# Fitting a minibinder to a PAP2/haloperoxidase domain

This site asks a binder to cover greasy helical surfaces while accommodating the charged and polar groups among them. The target is a phosphatidic acid phosphatase type 2/haloperoxidase domain-containing protein from Dyadobacter sp. 50-39, and the binder had 66 residues and three helices. All structures and outcomes here were computed, and none was tested experimentally.

Target: MDRTPQQVKRVEFLGAIGYWPSTELLPNHPEYAQNLKDLFFEGSEILGNTCTADQYPRTATLLKGIMRDMRIMEFTIKYHYNRPRPYHLEPTLKPLTRIGSPSFASGHTLWAFLQAYTWSELLPQRRNEFIKLAEEIRRSREILGIHYPSDNEAARQISHKMLTYYFANKEFLKDFEAASVEWKTYK

Starting binder: MKEEEVDIKLEMMKYAKRKGLLSYATLEFMEDLDDFVENGFIPKSKNKKKMTEKEVEKLMKKIFGI

Computed backbone of the complex, before any changes:
């Protein structure tokens, strides 16, 4: 396991960006600007600091929509199975952080792959970079000591299943097409 | 008077629909996804939590703020 000081700092950063309530994406919320940056984190990490909700408002609409659904799915699964986290079952484990919600499935991993698959459809030429970042986020949950590998693999597969449904959904396709227009001239 | 324990997943989904928290997901999709999870993944621990409808509502308000 990679626990150098630099890796710990990166892992904690990735954890802070990828976990926030969907209702905090309302314009009057005190942290709205930061939450909107967090919504676009994977995009800005790959495409640069001009990849923002202000520059790509239809992409923002799409990402908000899938994140809202994802948060409901995350918590319905979490409280249905109510899996204890690794450090709840093994007292000698020393996690880098602690989270009160159940372990199965990983919310950060669920979101990371759900949006990486979505970005990959918007910009197929950058697919490998989006997937690589999602894998880094996934690994960060295990390095933090807060998730089992099976929480993360389940989250990845659930994300892929959700995306398959979305591309069969007329309302999603409408918003996806609007977002795609924003990227027509991207090189 | 004792409050009845509920199907937590169903009550959370009903709350989400009532409060307009879903964007593209439908209850039908969520049911299909539940089948996918039940058939494809067995969590290492099965520590199912029991809650009343009132407790589910309080939890959802805490998580989502509404």
């Amino acid at each position: 396991m990679d626990r150098t000081p630099q890796q710990v700092k990166r892992v904690e950063f990735l954890g802070a960006i990828g976990y926030w309530p969907s209702t905090e994406l309302l314009p009057n919320h005190p942290e709205y600007a930061q939450n909107l940056k967090d919504l676009f984190f994977e995009g800005s990490e790959i495409l640069g600091n001009t990849c923002t909700a202000d520059q790509y408002p239809r992409t923002a609409t799409l990402l908000k929509g899938i994140m809202r659904d994802m948060r409901i799915m995350e918590f319905t699964i979490k409280y249905h199975y109510n899996r204890p986290r690794p450090y709840h079952l093994e007292p000698t484990l020393k996690p880098l952080t602690r989270i009160g919600s159940p372990s199965f499935a990983s919310g950060h991993t669920l979101w990371a792959f759900l949006q990486a698959y979505t970005w990959s459809e918007l910009l197929p030429q950058r697919r490998n970079e989006f997937i690589k970042l999602a894998e880094e986020i996934r690994r960060s949950r295990e390095i933090l000591g807060i998730h089992y590998p099976s929480d993360n693999e389940a989250a990845r597969q659930i994300s892929h299943k959700m995306l398959t449904y979305y591309f069969a959904n007329k309302e999603f396709l409408k918003d996806f097409e609007a977002a795609s227009v924003e990227w027509k001239t991207y090189k | 008077m004792k409050e009845e324990e509920v199907d937590i997943k169903l009550e959370m989904m009903k709350y989400a629909k009532r409060k307009g928290l879903l964007s593209y997901a439908t209850l039908e999709f969520m049911e299909d996804l539940d089948d996918f999870v039940e058939n494809g993944f067995i969590p290492k621990s099965k520590n199912k939590k029991k809650m009343t409808e009132k407790e589910v509502e309080k939890l959802m308000k805490k998580i989502f703020g509404i």

Each mutant was built on the incumbent, the best design so far, and compared with it. Swaps always refer to the binder.

## F41H and L59G

This mutant came out far behind in the prediction. Binder F41 had rested against target A154 and Q157, and L59 against target Y79. Neither replacement held a contact, suggesting that polar histidine and tiny glycine left nonpolar surface uncovered.

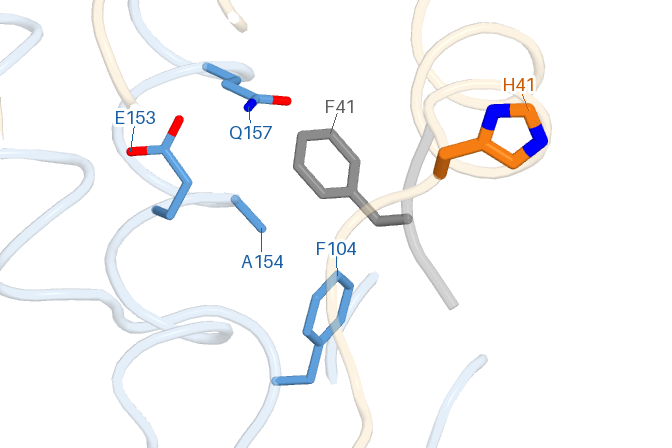
F41H near target F104, A154 and Q157, with the old side chain gray, the new one orange and target residues blue. In every panel, a dashed line is a polar contact in that particular model; the discussion ignores those that don't recur across predictions.

## I8V, Y24H and N47Q

Predicted binding was weaker. Binder Y24 had hydrogen-bonded to target D69, N169 and D175, whereas histidine only grazed N169. Q47 lost the backbone hydrogen bond to target N82. These losses probably outweighed V8's closer contact with target Y79.

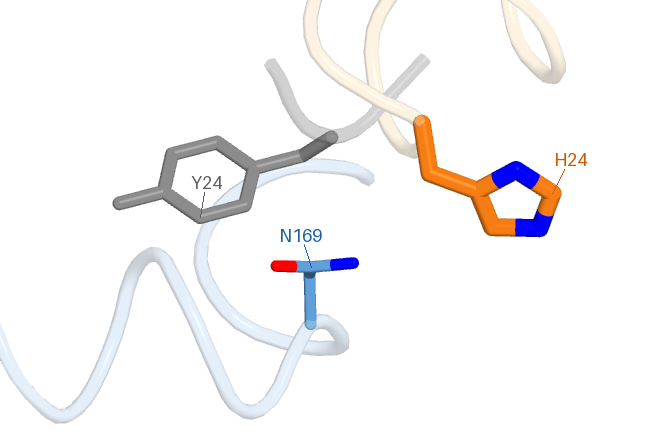
Y24H beside target N169, with the old binder laid onto the new pose.

## K9D, L22V and K49N

The modelled interface deteriorated sharply, and the binder could not be placed reliably. Binder K9 had touched target H80, L22 had met target I72, and K49 had been peripheral. Without a dependable model, the cause remained unclear.

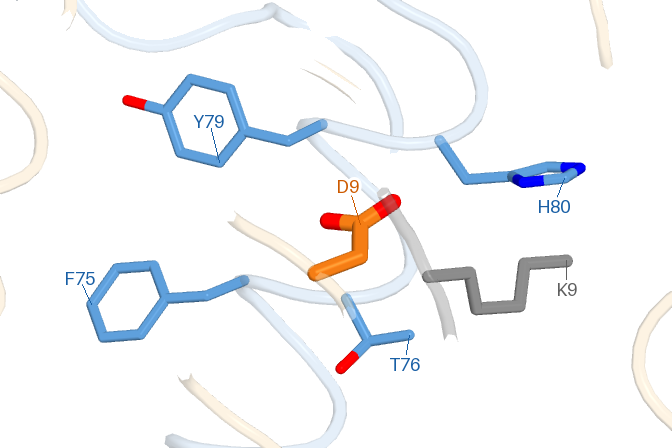
K9D near target F75, T76, Y79 and H80.

## F29I and N47P

The pair underperformed in silico. Binder F29 had spanned target M162 and Y165, but isoleucine reached only Y165. Proline, which has no backbone NH and restricts loop shape, lost position 47's hold on target N82 and P84.

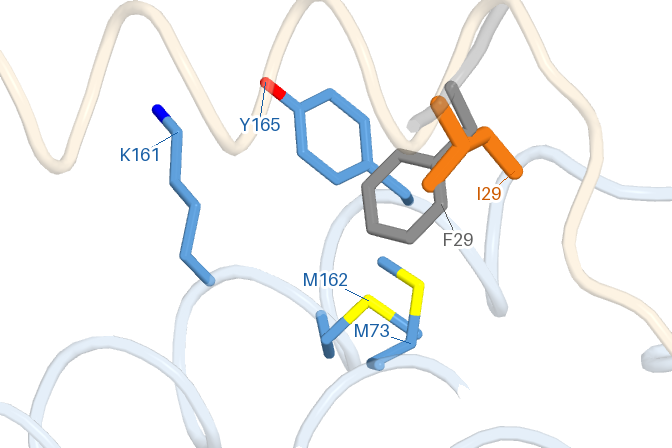
F29I near target M162 and Y165.

## S23E and F29N

This mutant was expected to be a much weaker binder and had no trustworthy placement. Binder S23 had hydrogen-bonded to target G65, R68 and D69, so a larger, acidic side chain may have been crowded or repelled by D69. N29 also removed the ring covering target M162 and Y165.

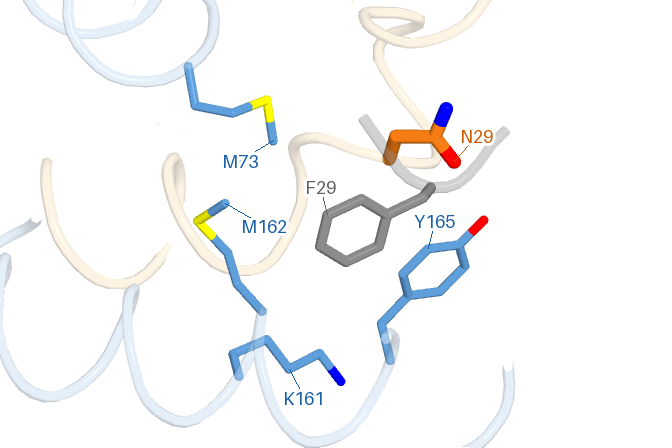
F29N near target M162 and Y165, with the mutant laid onto the earlier design's pose.

## I8F and L59V

The mutant came out behind in the prediction. F8 reached target Y79 and H80, where isoleucine had only brushed Y79, and V59 kept leucine's contact with Y79. The contacts did not explain the decline.

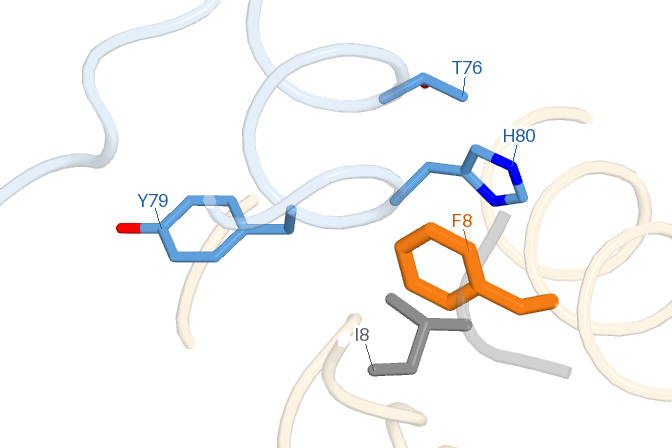
F8, introduced by I8F, near target Y79 and H80.

## K48W and M60L

Predicted binding was much weaker. Tryptophan lay against target H80 and Y81, which lysine had only skimmed, while L60 lost methionine's faint touch on target I72. Nothing here accounted for so large a drop.

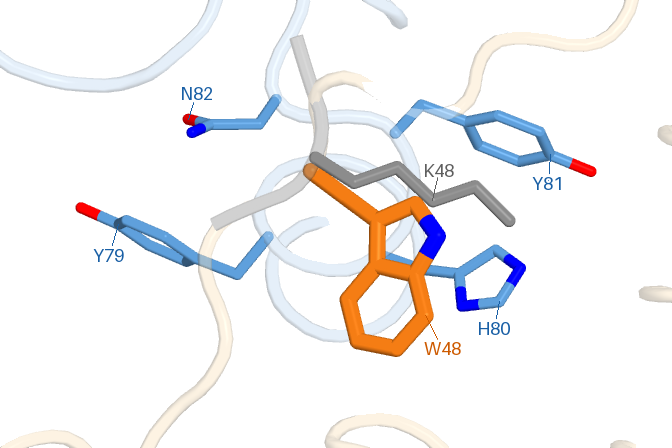
K48W near target Y79, H80, Y81 and N82.

## F29Q, D32M and S45N

The modelled interface improved, and this mutant became the incumbent. Q29 gave up target M162 but stayed against Y165 and hydrogen-bonded to its backbone. Binder D32 had been idle, whereas M32 added contact and a backbone hydrogen bond with target Y165. N45 reached target L89.

Glutamine's length may have allowed a bond beyond asparagine's reach, and methionine suits an aromatic neighbour, but no single swap could be credited.

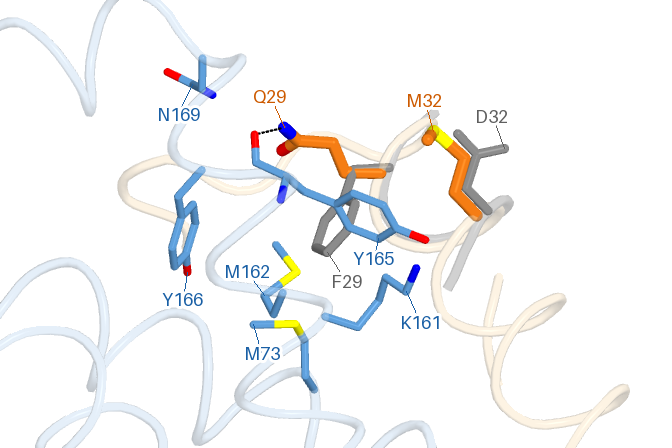
F29Q and D32M near target M162, Y165 and N169.

## L22Y, F41W and K49E

This combination underperformed badly in silico, leaving the binder's position uncertain. Binder L22 had contacted target I72, F41 had contacted target F104, A154 and Q157, and K49 had met target N82. Either the added bulk or the charge reversal could have been responsible.

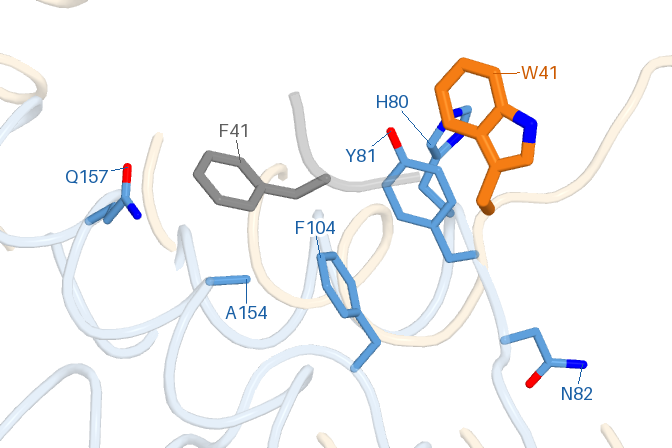
F41W near target F104, A154 and Q157, with the mutant laid onto the earlier design's pose.

## K9P and A25M

Predicted binding was stronger, and both swaps were carried forward. P9 preserved lysine's contact with target H80. M25 kept alanine's backbone hydrogen bond to target D69 and extended to Y165 and Y166, plausibly filling space beside those rings. Elsewhere, binder D34 gained a hydrogen bond to target H80 as E38 lost one.

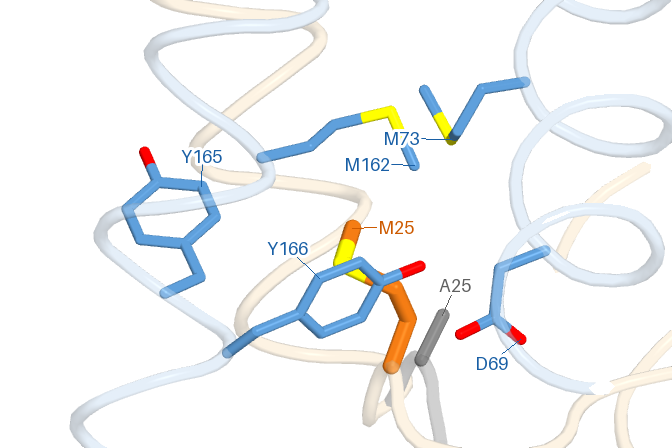
A25M near target D69, Y165 and Y166.

## A16V and F64Q

The modelled interface deteriorated. V16 touched target I72 just as alanine had. Binder F64 had nestled among target S22, R71, I72 and F75, but glutamine shifted to target E24. Its backbone hydrogen bond there was probably poor compensation for the lost ring.

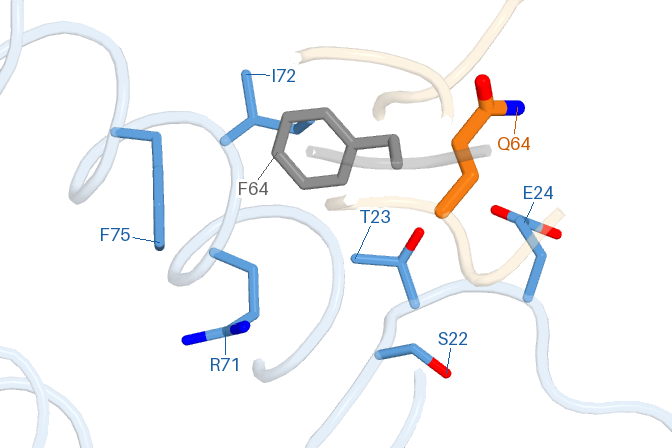
F64Q near target E24, R71, I72 and F75.

## F41H, N45V and F64Q

This mutant was expected to be a weaker binder. H41 again lost phenylalanine's contacts, and Q64 retained only a backbone hydrogen bond to target S22. V45 traded target L89 for Y81. Removing both phenylalanines likely cost hydrophobic burial.

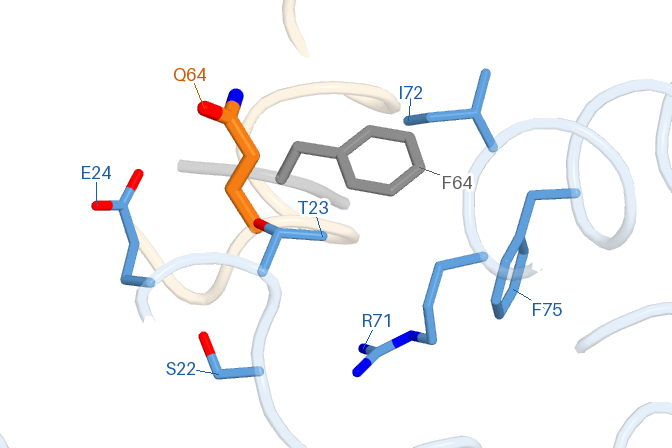
F64Q near target S22, I72 and F75.

## A16E and E38T

The pair fell far behind in the prediction. T38 hydrogen-bonded to target Y81, which glutamate had only grazed in the incumbent, but binder K48 lost target H80 and Y81. E16 nearly let go of target I72, whose greasy side chain probably suited a charge less well than alanine's methyl.

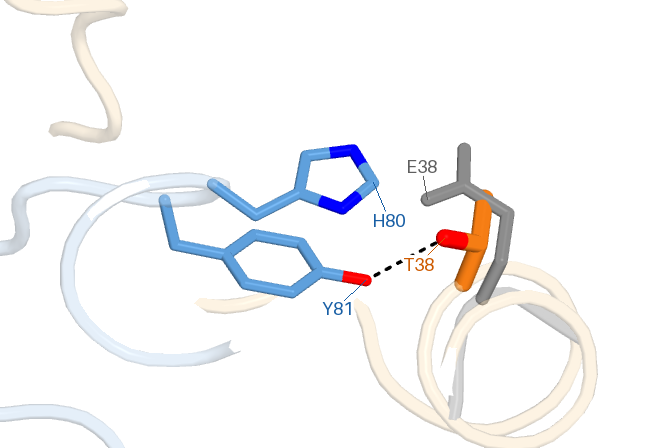
E38T near target H80 and Y81.

## S23E, Q29N and F41K

Predicted binding weakened greatly, with no credible docking arrangement. The swaps again put an acid near target D69, shortened the side chain bonded to target Y165, and replaced the ring against target F104. S23E and N29 had now appeared together twice, so their effects could not be separated.

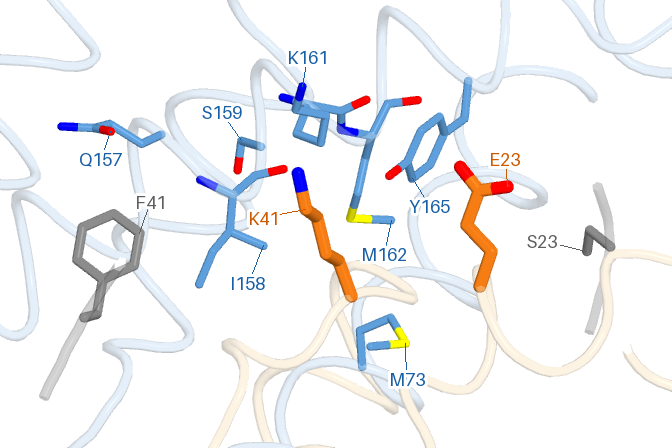
F41K and S23E, with target Q157, I158, K161 and M162 drawn and the mutant laid onto the earlier design's pose.

## Y24L and P43W

These swaps underperformed in silico. L24 kept the backbone hydrogen bonds and much of tyrosine's nonpolar contact but lost target E171 and D175, suggesting that a polar tip mattered. W43 met the same target residues as proline: Y81, R83 and F104.

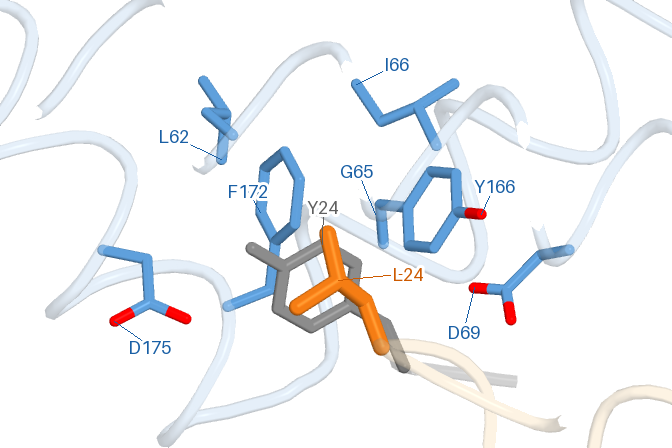
Y24L near target I66, Y166, F172 and D175.

## I8T and Y24R

The mutant came out ahead in the prediction and replaced the incumbent. T8 dropped isoleucine's marginal contact with target Y79. R24 gave up target G65, I66 and Y166 but kept the backbone bonds and turned tyrosine's hydrogen bond to target D175 into a salt bridge. Charge pairing was a plausible source of the gain, though it was not isolated.

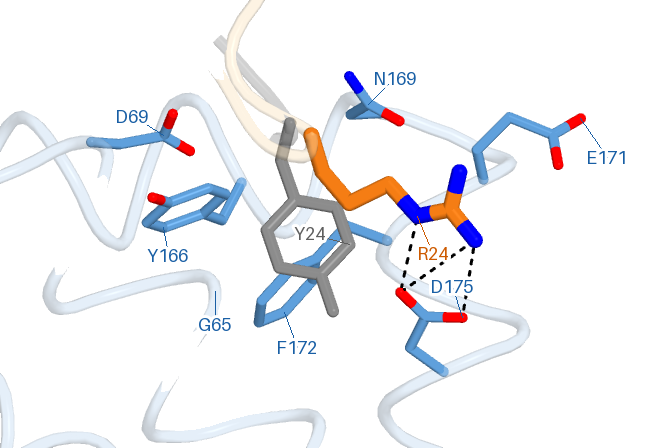
Y24R near target E171, F172 and D175.

## R24Y and P43K

The modelled interface deteriorated. Tyrosine recovered target G65 and Y166 but surrendered the salt bridge with D175. K43 only brushed target Y81, where proline had sat against Y81, R83 and F104. Either loss could have contributed.

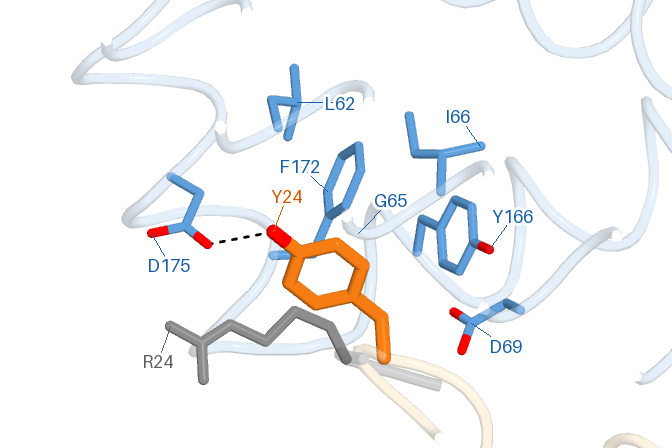
R24Y near target G65, Y166, F172 and D175.

## What this target wants

The best design carried I8T, K9P, Y24R, A25M, F29Q, D32M and S45N. Its interface was modelled with confidence, and it came out far ahead of the start in the prediction.

Final binder: MKEEEVDTPLEMMKYAKRKGLLSRMTLEQMEMLDDFVENGFIPKNKNKKKMTEKEVEKLMKKIFGI

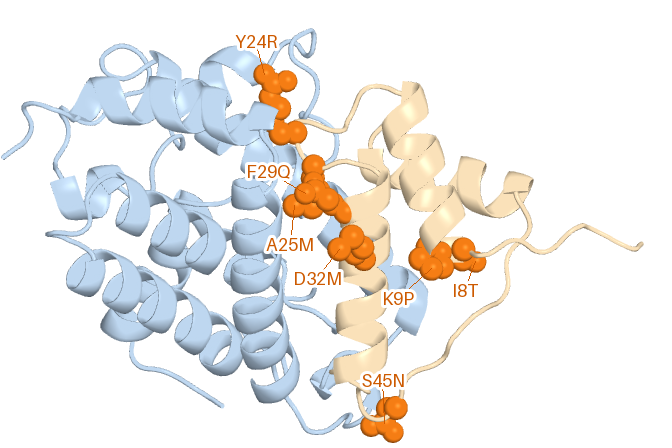
The final complex, with the target pale blue, the binder pale orange and the changed side chains as orange spheres.

Since swaps always came in groups, these preferences are inferences. The predictions favor a binder loop at positions 20–25 whose backbone bonds to target R68, D69 and N169, with small serine at 23, arginine at 24 facing target D175, and methionine at 25. Around target Y165, they favor binder Q29 for hydrogen bonding and M32 for nonpolar cover.

Binder M30, L33, F36 and V37, never varied, formed the hydrophobic centre over target M73, I77, I158 and M162. Around it, the predictions favor keeping binder F41, F64, A16, L59, P43 and N47. They disfavor combinations that put acids at 16 or 23, polar residues at 41 or 64, or tryptophan at 41, 43 or 48, even when the larger ring adds contact.